Mutating a nanobody against a PEP-CTERM protein

Our target is the PEP-CTERM protein-sorting domain-containing protein from Acidiphilium: MMGSGVAHATPSLDFSVQAWTAQTPNSGSASSNQQALPSNPIISATNAFFTGNFLGLPNWQDNSQNTNTLNDFTNNLTGFSNVKYYNGNSGTTVLSTGGFGSATLFDLTFTLNHTLSATVTHDDGFSLWNATNTGNALFNYAHPTSAVPDSISVGPGTYNLWYLEANGAPAQLTFSNVKVPEPGSLLLLGTGLVGLGLILRRRRSRTA

Our starting binder is this nanobody, numbered sequentially along its chain: EVQLVESGGGLVQAGGSLRLSCVASGIDIRLHAMAWYRQPPGNERDWVATIVHGVTKYADSVKGRFTVSRDNAKNTLYLQMNSLEPEDTATYYCWDFFHDIWGQGTLVTVSS

Here is the predicted structure of the unmutated complex.
Amino acid sequence: MMGSGVAHATPSLDFSVQAWTAQTPNSGSASSNQQALPSNPIISATNAFFTGNFLGLPNWQDNSQNTNTLNDFTNNLTGFSNVKYYNGNSGTTVLSTGGFGSATLFDLTFTLNHTLSATVTHDDGFSLWNATNTGNALFNYAHPTSAVPDSISVGPGTYNLWYLEANGAPAQLTFSNVKVPEPGSLLLLGTGLVGLGLILRRRRSRTA
Amino acid sequence: EVQLVESGGGLVQAGGSLRLSCVASGIDIRLHAMAWYRQPPGNERDWVATIVHGVTKYADSVKGRFTVSRDNAKNTLYLQMNSLEPEDTATYYCWDFFHDIWGQGTLVTVSS
């Protein structure tokens, strides 16, 4: 039986979400409007889709070939608040159509006061940028792809995660294997136990 | 409270230049998409330019003449307008997409 290591609570992150959606006629996987980048030409007021806040870690997946809507992808916007729609869009707006006929671009902004390591599984592309030191992406997997896991590790700061859904279903943006630093209080507890001359391992009550 | 306040509009001769300012309070202009729009007299608002994460985009009618920039220390978005034409006459607005907040606008009049 694999003993649990010191459990670190999986953080919920507070994301500001902005999104754009557009028809993209005559596009292919290499077209600039199919890249999960801040340079994507989809970004315009005409293509504004929605804004909202998301509390959690994305685990967004679309498993429907016939609908591929925001509601399908986000499980009816579970974890979202303050949702506003633009240009006649709604939770039933289709995120993309096959043949790169339409696409949806998300910009997720979040702030960390600690290091975060995670695996990001993405269909289609994503890229991660430091919001205050613009330049090159910290992680650049912006091209359309089937579901691919890629690891990230970033320290304290404010970041933009760009995600693009293209070429119809499926869609996926999922954080897994999330790790954060151990709280300093556990270090203080361990030091105190050693200082008492006891080899009592830190006894953690199993907590719900 | 989130507020956007535009300034810098006025009367200018065709071929001239003008710089508009949009001072933001209650938000950090670096984090979200912001835009400039204009409303010509008797017409609807038209998109002029957008800035997201330092990347700027422009309407075809203003490309090469208008430049968006920002001063992060002053939390201010700028629109530099060069080679102005009478067709640029409009009330200019800045917009914060995430908060859906508009400024009050600043009038630009370009005389021939």
């Amino acid at each position: 039986m694999m003993g649990s290591g010191v459990a670190h609570a999986t953080p919920s992150l507070d994301f500001s979400v902005q999104a754009w959606t557009a028809q993209t006629p005559n596009s292919g996987s290499a077209s600039s409007n199919q890249q999960a980048l801040p340079s994507n030409p989809i970004i315009s007021a005409t293509n504004a889709f929605f804004t909202g806040n998301f509390l959690g870690l994305p685990n967004w997946q679309d498993n429907s070939q016939n609908t591929n809507t925001l509601n399908d992808f986000t499980n009816n916007l579970t974890g979202f608040s303050n949702v506003k729609y633009y240009n006649g869009n709604s939770g039933t707006t289709v995120l993309s159509t096959g043949g790169f006929g339409s696409a949806t671009l998300f910009d997720l902004t979040f702030t960390l006061n600690h290091t975060l390591s995670a695996t990001v599984t993405h269909d289609d592309g994503f890229s991660l940028w430091n919001a205050t030191n613009t330049g090159n992406a910290l992680f650049n997997y912006a091209h359309p792809t089937s579901a691919v896991p890629d690891s990230i590790s970033v320290g304290p700061g404010t970041y933009n995660l760009w995600y693009l859904e293209a070429n119809g279903a499926p869609a996926q943006l999922t954080f897994s294997n999330v790790k954060v630093p151990e709280p300093g209080s556990l270090l203080l507890l361990g030091t105190g136990l050693v200082g008492l001359g006891l080899i009592l391992r830190r006894r953690r009550s199993r907590t719900a | 409270e989130v507020q956007l306040v535009e300034s810098g509009g006025g009367l200018v001769q065709a071929g001239g230049s003008l710089r508009l300012s949009c001072v933001a309070s209650g938000i950090d202009i670096r984090l979200h998409a912001m835009a400039w729009y204009r409303q010509p007299p008797g017409n609807e608002r038209d998109w002029v330019a957008t800035i997201v994460h330092g990347v700027t985009k422009y309407a075809d009618s203003v490309k090469g003449r208008f430049t968006v920039s920002r001063d992060n220390a002053k939390n201010t978005l700028y629109l530099q307008m060069n080679s102005l034409e009478p067709e640029d006459t409009a009330t200019y607005y800045c917009w914060d997409f995430f908060h859906d907040i508009w400024g009050q606008g600043t009038l630009v009049t370009v005389s021939s």

Every structure and outcome here is a computed prediction, and none is a laboratory measurement.

When you put His53Phe into the binder, predicted affinity for the target falls. In the parent sequence, this CDR2 histidine lies against the target's Ala131, Asn160 and Trp162 and hydrogen bonds to Asn160. With phenylalanine, the binder cannot be placed reliably. We still have a ring, but it has no nitrogens, so the missing hydrogen bond is a plausible cause.

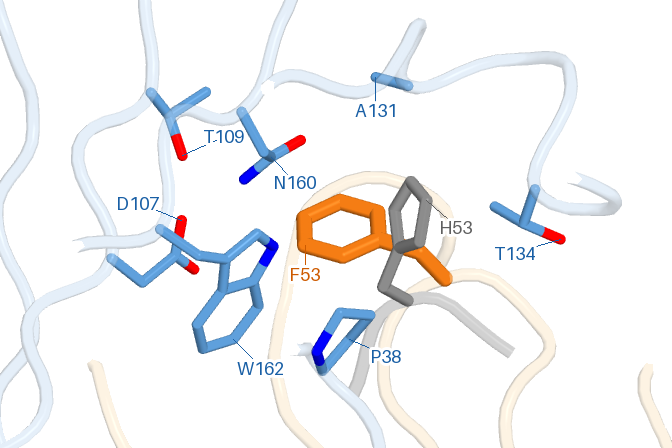
His53Phe near the target's Ala131, Asn160 and Trp162, with the old side chain gray, the new one orange and target residues blue. In every panel, a dashed line is a polar contact in that particular model; a bond that most other predictions lack is treated as absent in the text.

According to the prediction, the variant with Phe97Trp and Phe98Ser binds far worse than the parent sequence. Both positions are in CDR3. Phe97 nestles among the target's Gln18, Trp20, Ala48, Thr51 and Tyr86, while Phe98 covers the target's Ser16, Val17, Gln18, Thr51 and Gly52. The variant gives no trustworthy complex. Enlarging one ring may crowd these strands and removing the other may expose them, but we cannot separate the effects.

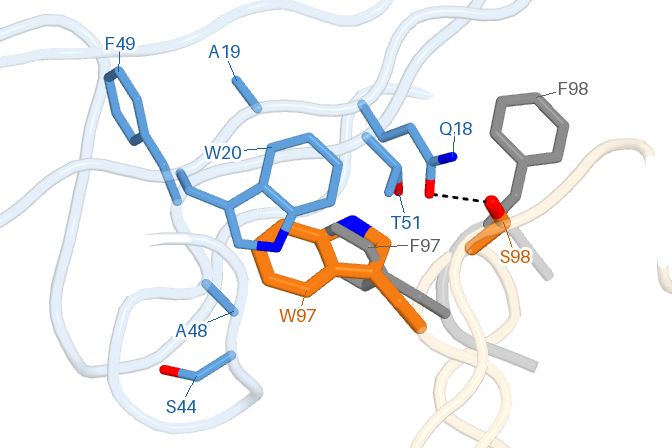
Phe97Trp and Phe98Ser beside the target's Gln18, Trp20, Ala48 and Thr51.

Next we evaluate Ala33Pro, and the result is predicted to be a much looser binder. Ala33, in CDR1, touches the target's Trp20 and uses its own backbone to hydrogen bond to the target's Gln18. Proline removes the amide hydrogen and restricts the backbone, which could disrupt that arrangement, although the modelled complex is too uncertain to show it.

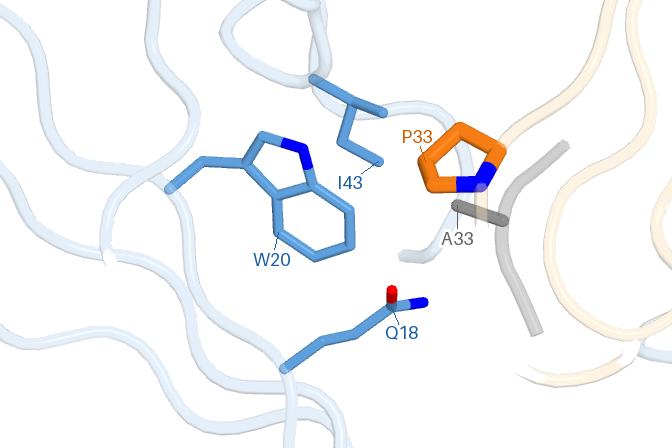
Ala33Pro with the target's Gln18, Trp20 and Ile43.

When you introduce Lys57Asn, predicted affinity rises sharply. The lysine, in CDR2, contacts the target loop at Ser39 and Pro41 and hydrogen bonds to the backbone of its Ser39 and Asn40. Asparagine only grazes the target's Asn40, Pro41 and Ile43. Elsewhere, binder Trp47 meets target Ser44, and binder Leu31 leaves target Thr109. These contacts do not readily explain so large a gain; perhaps a shorter, neutral polar group fits more comfortably beside the loop. This variant becomes the parent sequence.

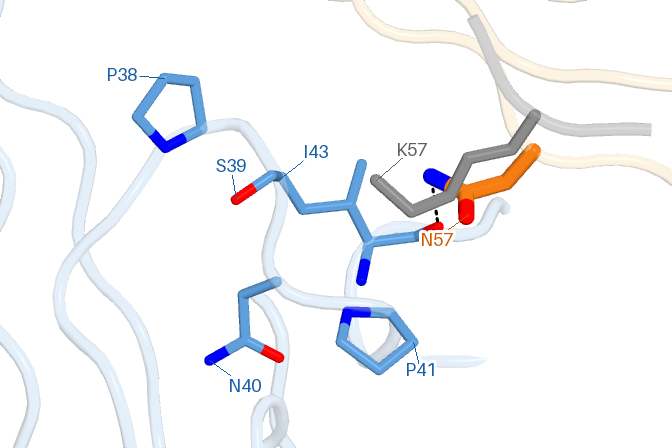
Lys57Asn alongside the target's Ser39, Asn40, Pro41 and Ile43.

The prediction has the variant with Asn57Leu and Phe98Gly binding far worse than the new parent sequence. The first mutation puts a hydrocarbon where asparagine skirts the target loop, and the second strips away the ring lying across the target's Ser16 to Gln18, Thr51 and Gly52. No dependable binding mode emerges, and this trial alone cannot divide the blame.

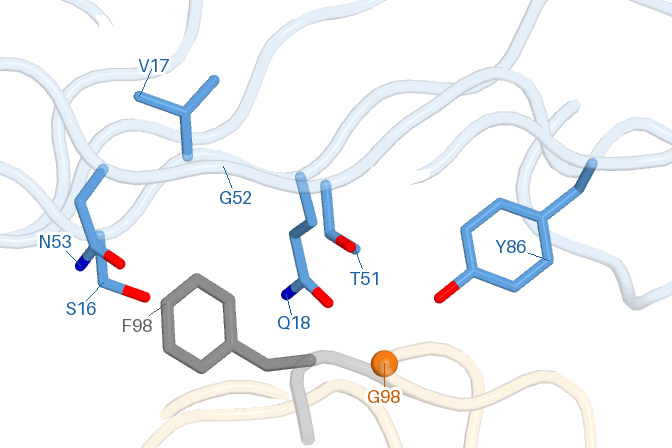
Phe98Gly opposite the target's Ser16, Val17, Gln18, Thr51 and Gly52.

Now Arg30Gln and Val55Ala are evaluated together, and the computed result is a tighter binder. In CDR1, glutamine rests against the target's Thr132, just as arginine does. In CDR2, alanine keeps valine's contacts with the target's Pro38 and Ser39. Smaller side chains seem sufficient, but the unchanged partners tell us neither why the pair helps nor which mutation matters. We carry both forward.

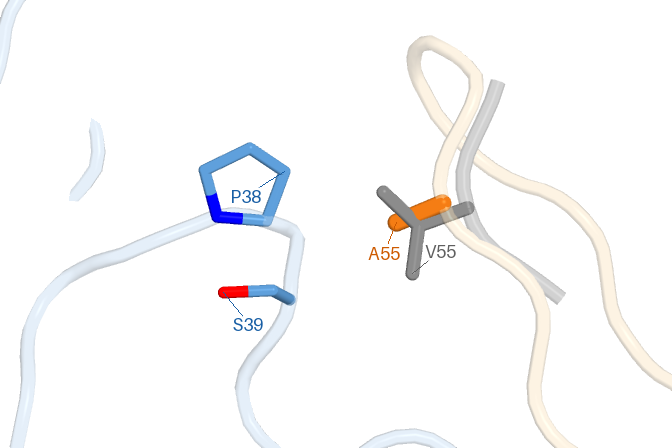
Val55Ala next to the target's Pro38 and Ser39.

Put Gln30Glu into this binder, and predicted affinity drops steeply. Glutamine sits against the target's Thr132, whereas glutamate only brushes that residue and neighboring Ala131. Binder Ala55 also loses target Ser39, and binder Asn57 loses a hydrogen bond that it makes in the current parent sequence, to the backbone of target Ile43. Packing appears between binder His53 and target Asn160, as does a hydrogen bond from the backbone of binder Phe97 to target Tyr86, without compensating. Since the side chain's shape hardly changes, negative charge is the likely problem.

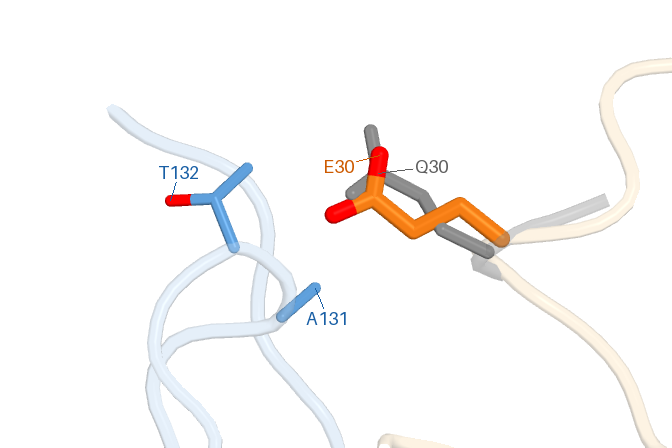
Gln30Glu near the target's Ala131 and Thr132.

According to the prediction, the His32Leu variant binds much worse than the parent sequence. This CDR1 histidine lies over Ser16 and Gln18, both polar residues on a target strand. With leucine, the binder's position becomes uncertain. A flat, polar ring probably suits that surface better than a branched, greasy side chain does.

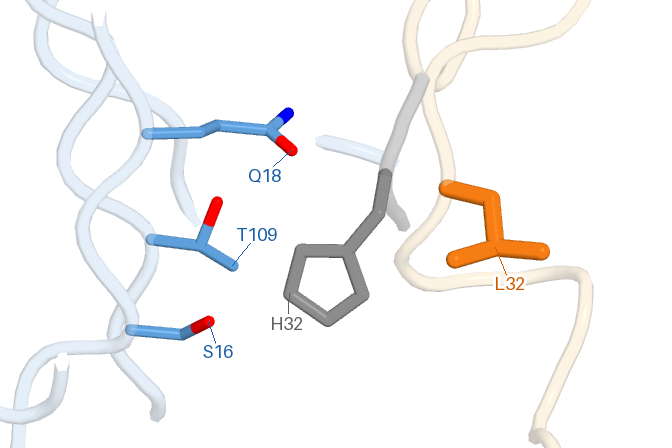
His32Leu with the target's Ser16, Gln18 and Thr109.

The mutation under evaluation next is Trp95Ile, and it gives a far looser predicted binder. The CDR3 tryptophan spans the target's Ala45 and Tyr86, while isoleucine scarcely reaches Ala45. The binder shifts: its His53 gains contacts with the target's Asp107 and Asn160, but its His32 packing and Ala33 hydrogen bond at target Gln18 disappear, and its Trp47 leaves target Ser44. This suggests that the broad indole helps set how the whole nanobody sits.

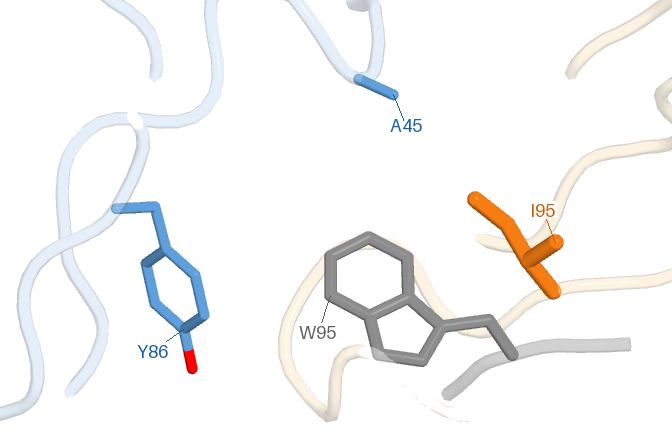
Trp95Ile beside the target's Ala45 and Tyr86.

When you make His53Trp, expected affinity falls a long way. In the current parent sequence, the histidine is surrounded by the target's Pro38, Trp129, Ala131 and Thr134, and still hydrogen bonds to the target's Asn160. Tryptophan, like phenylalanine earlier, leaves no convincing complex. The site appears to need histidine's small size and particular polar atoms, which an aromatic ring alone does not guarantee.

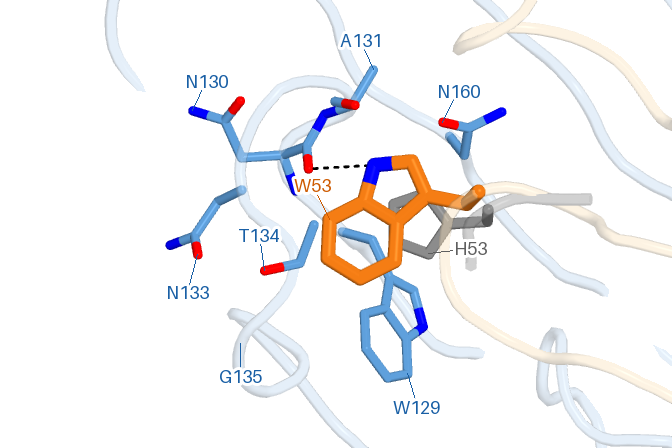
His53Trp among the target's Trp129, Ala131, Thr134 and Asn160.

By the prediction, the variant carrying Asn57Leu alone binds far worse than the parent sequence. Asparagine hydrogen bonds to the backbone of the target's Ile43. Leucine is similar in size, but its side chain cannot make that bond, and the binder finds no reliable placement. The target's backbone here probably wants a polar partner. We also learn that this mutation is damaging even with the binder's Phe98 intact.

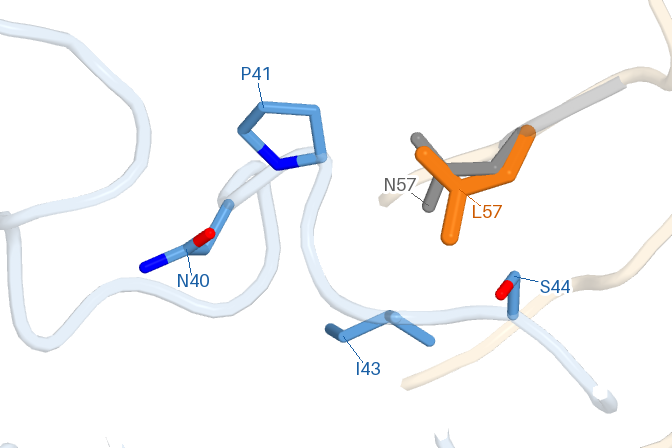
Asn57Leu, overlaid on the earlier design's pose, near the target's Asn40, Pro41, Ile43 and Ser44.

We turn to Phe97Gly, and the resulting binder is computed to be much looser. Glycine removes the ring that bridges the target's Gln18, Trp20, Ala48, Thr51 and Tyr86, and the complex is no longer well defined. The likely cost is a gap in the packing, perhaps compounded by a floppier CDR3.

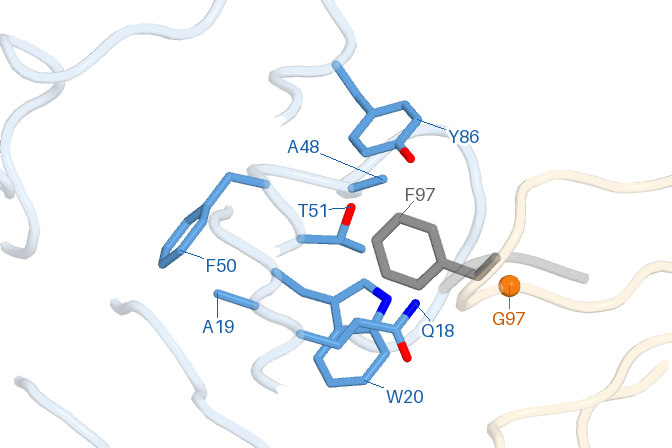
Phe97Gly amid the target's Gln18, Trp20, Ala48, Thr51 and Tyr86.

When you put in Asp100Ala, predicted affinity falls sharply. This CDR3 aspartate contacts the target's Lys84 and Tyr86 and forms a salt bridge with the lysine. Alanine has neither the charge nor the reach, and its variant cannot be positioned with confidence. The charge pair may well help secure CDR3.

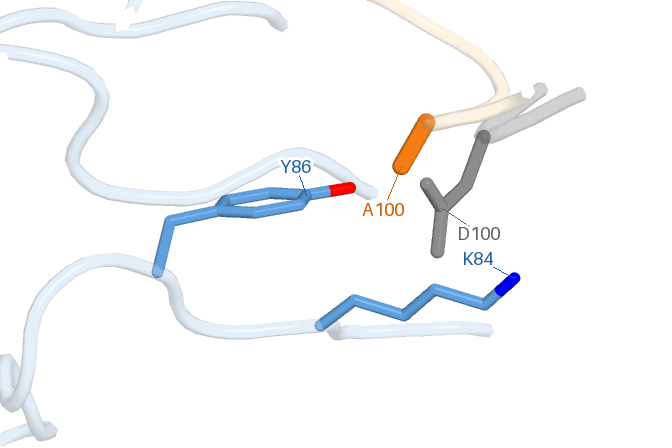
Asp100Ala next to the target's Lys84 and Tyr86.

The prediction says that the Gly54Pro variant binds far worse than the parent sequence. Glycine, in CDR2, only skims the target's Thr134, whereas proline presses against the target's Pro38, Trp129 and Thr134. New hydrogen bonds even reach the target backbone, from binder Tyr37 to Ala45 and from binder His53 to Ala131 and Asn133. However, that histidine loses its packing with target Pro38 and Trp129, and binder Trp47 loses target Ala45. Proline may be displacing its neighbor or straining the turn, so added contacts need not mean a better fit.

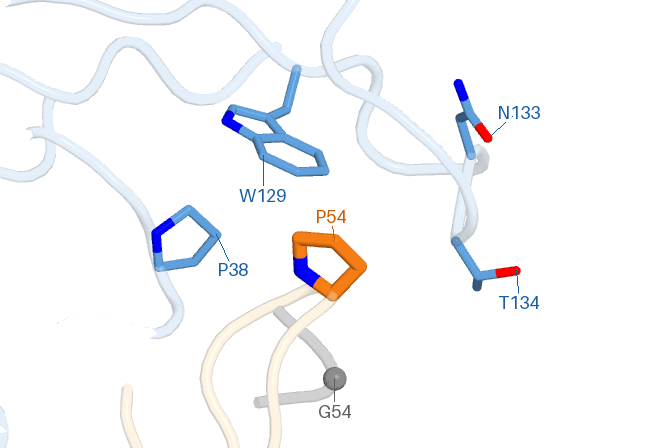
Gly54Pro with the target's Pro38, Trp129, Asn133 and Thr134.

Here we evaluate Asn57His, and the result is a tighter predicted binder than the parent sequence. In place of asparagine's hydrogen bond to the target backbone at Ile43, histidine bonds to that backbone at Pro38 and lies against the target's Ser39 and Ile43. Binder Thr50 also gains contact with target Ile43, although binder Ala55 loses target Ser39. The ring seems to add packing while preserving the polar interaction that leucine cannot offer. We keep this mutation.

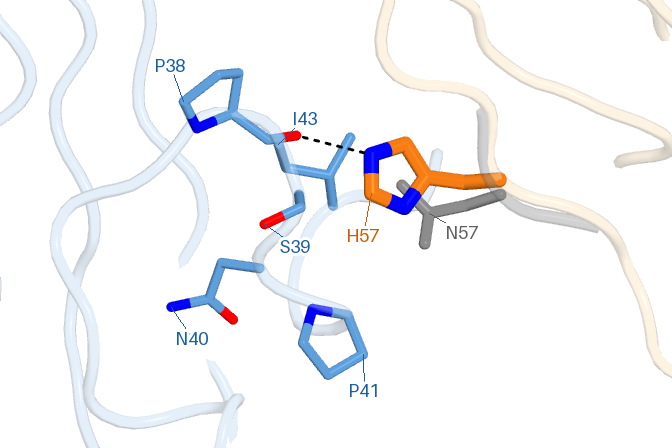
Asn57His alongside the target's Pro38, Ser39 and Ile43.

Put Ala33Asp into that binder, and modelled affinity drops greatly. Alanine tucks its methyl against the target's Trp20 while its backbone bonds to the target's Gln18. Aspartate yields no credible arrangement, possibly because it forces a larger, charged group against the indole. Together with the proline trial, this points to a need for a small side chain and an undisturbed backbone.

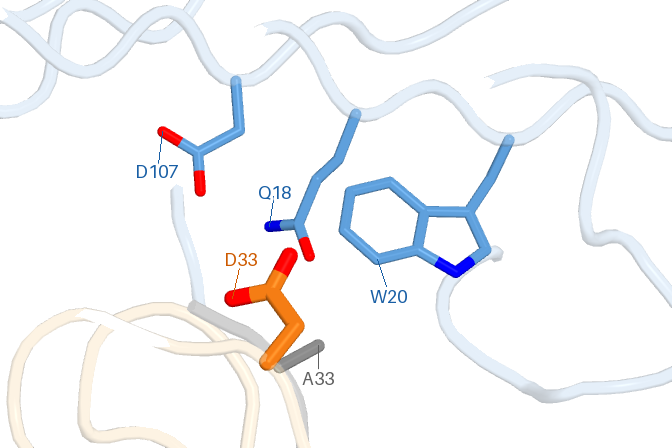
Ala33Asp, overlaid on the earlier design's pose, with the target's Gln18, Trp20 and Asp107.

According to the prediction, the Phe97Tyr variant binds about as well as the parent sequence. Tyrosine retains the ring's contacts with the target's Gln18, Trp20, Ala48, Thr51 and Tyr86, and adds hydrogen bonds to the target backbone at Ala19, Phe49 and Phe50. Those bonds may merely repay the cost of taking the hydroxyl out of water. Phenylalanine stays.

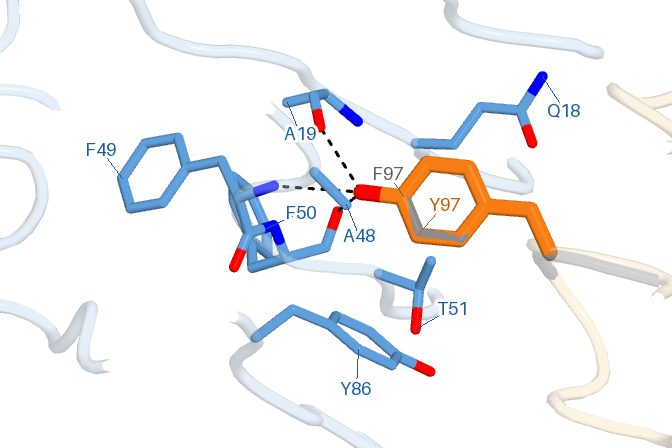
Phe97Tyr among the target's Gln18, Ala19, Phe49, Phe50 and Tyr86.

The best design overall carries Arg30Gln, Val55Ala and Lys57His. It has a confidently modelled interface and is predicted to bind far better than the starting nanobody: EVQLVESGGGLVQAGGSLRLSCVASGIDIQLHAMAWYRQPPGNERDWVATIVHGATHYADSVKGRFTVSRDNAKNTLYLQMNSLEPEDTATYYCWDFFHDIWGQGTLVTVSS

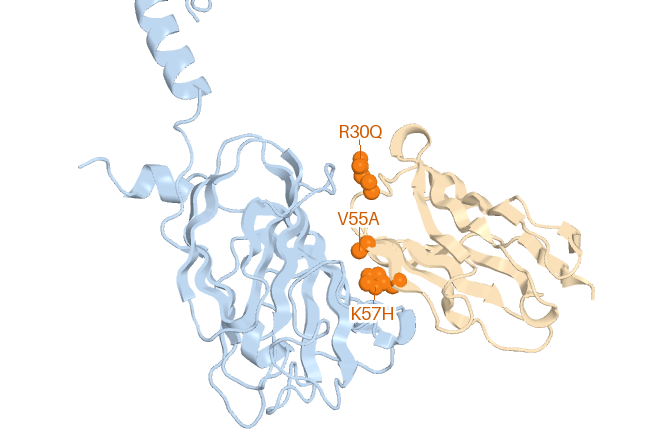
The whole final complex, with the target pale blue, the binder pale orange and side chains that differ from the start as orange spheres.

So what does this target want from a binder? Along its strands, the predictions favor an aromatic CDR3: Trp95 against target Tyr86, and phenylalanine or tyrosine at binder position 97, beside target Trp20. The binder's Phe98 looks worth keeping too, although it changes only alongside other mutations. They also favor binder Asp100 opposite target Lys84, and the binder's polar His32 and small Ala33 around target Gln18.

In the binder's CDR2, they favor histidine at 53 to reach target Asn160, glycine at 54, and a compact polar residue at 57, where histidine does best and asparagine far outdoes lysine. Glutamine at binder position 30 and alanine at 55 are favored as a pair. The binder's framework residues Tyr37 and Trp47, with its Thr50 and Val52, cover the target from Ile43 to Ala45, but their preferences remain untested.

The predictions argue against giving the binder proline at 33 or 54, negative charge at 30 or 33, leucine at 32 or 57, or larger rings at 53, and against removing its rings at 95 and 97 or its acid at 100.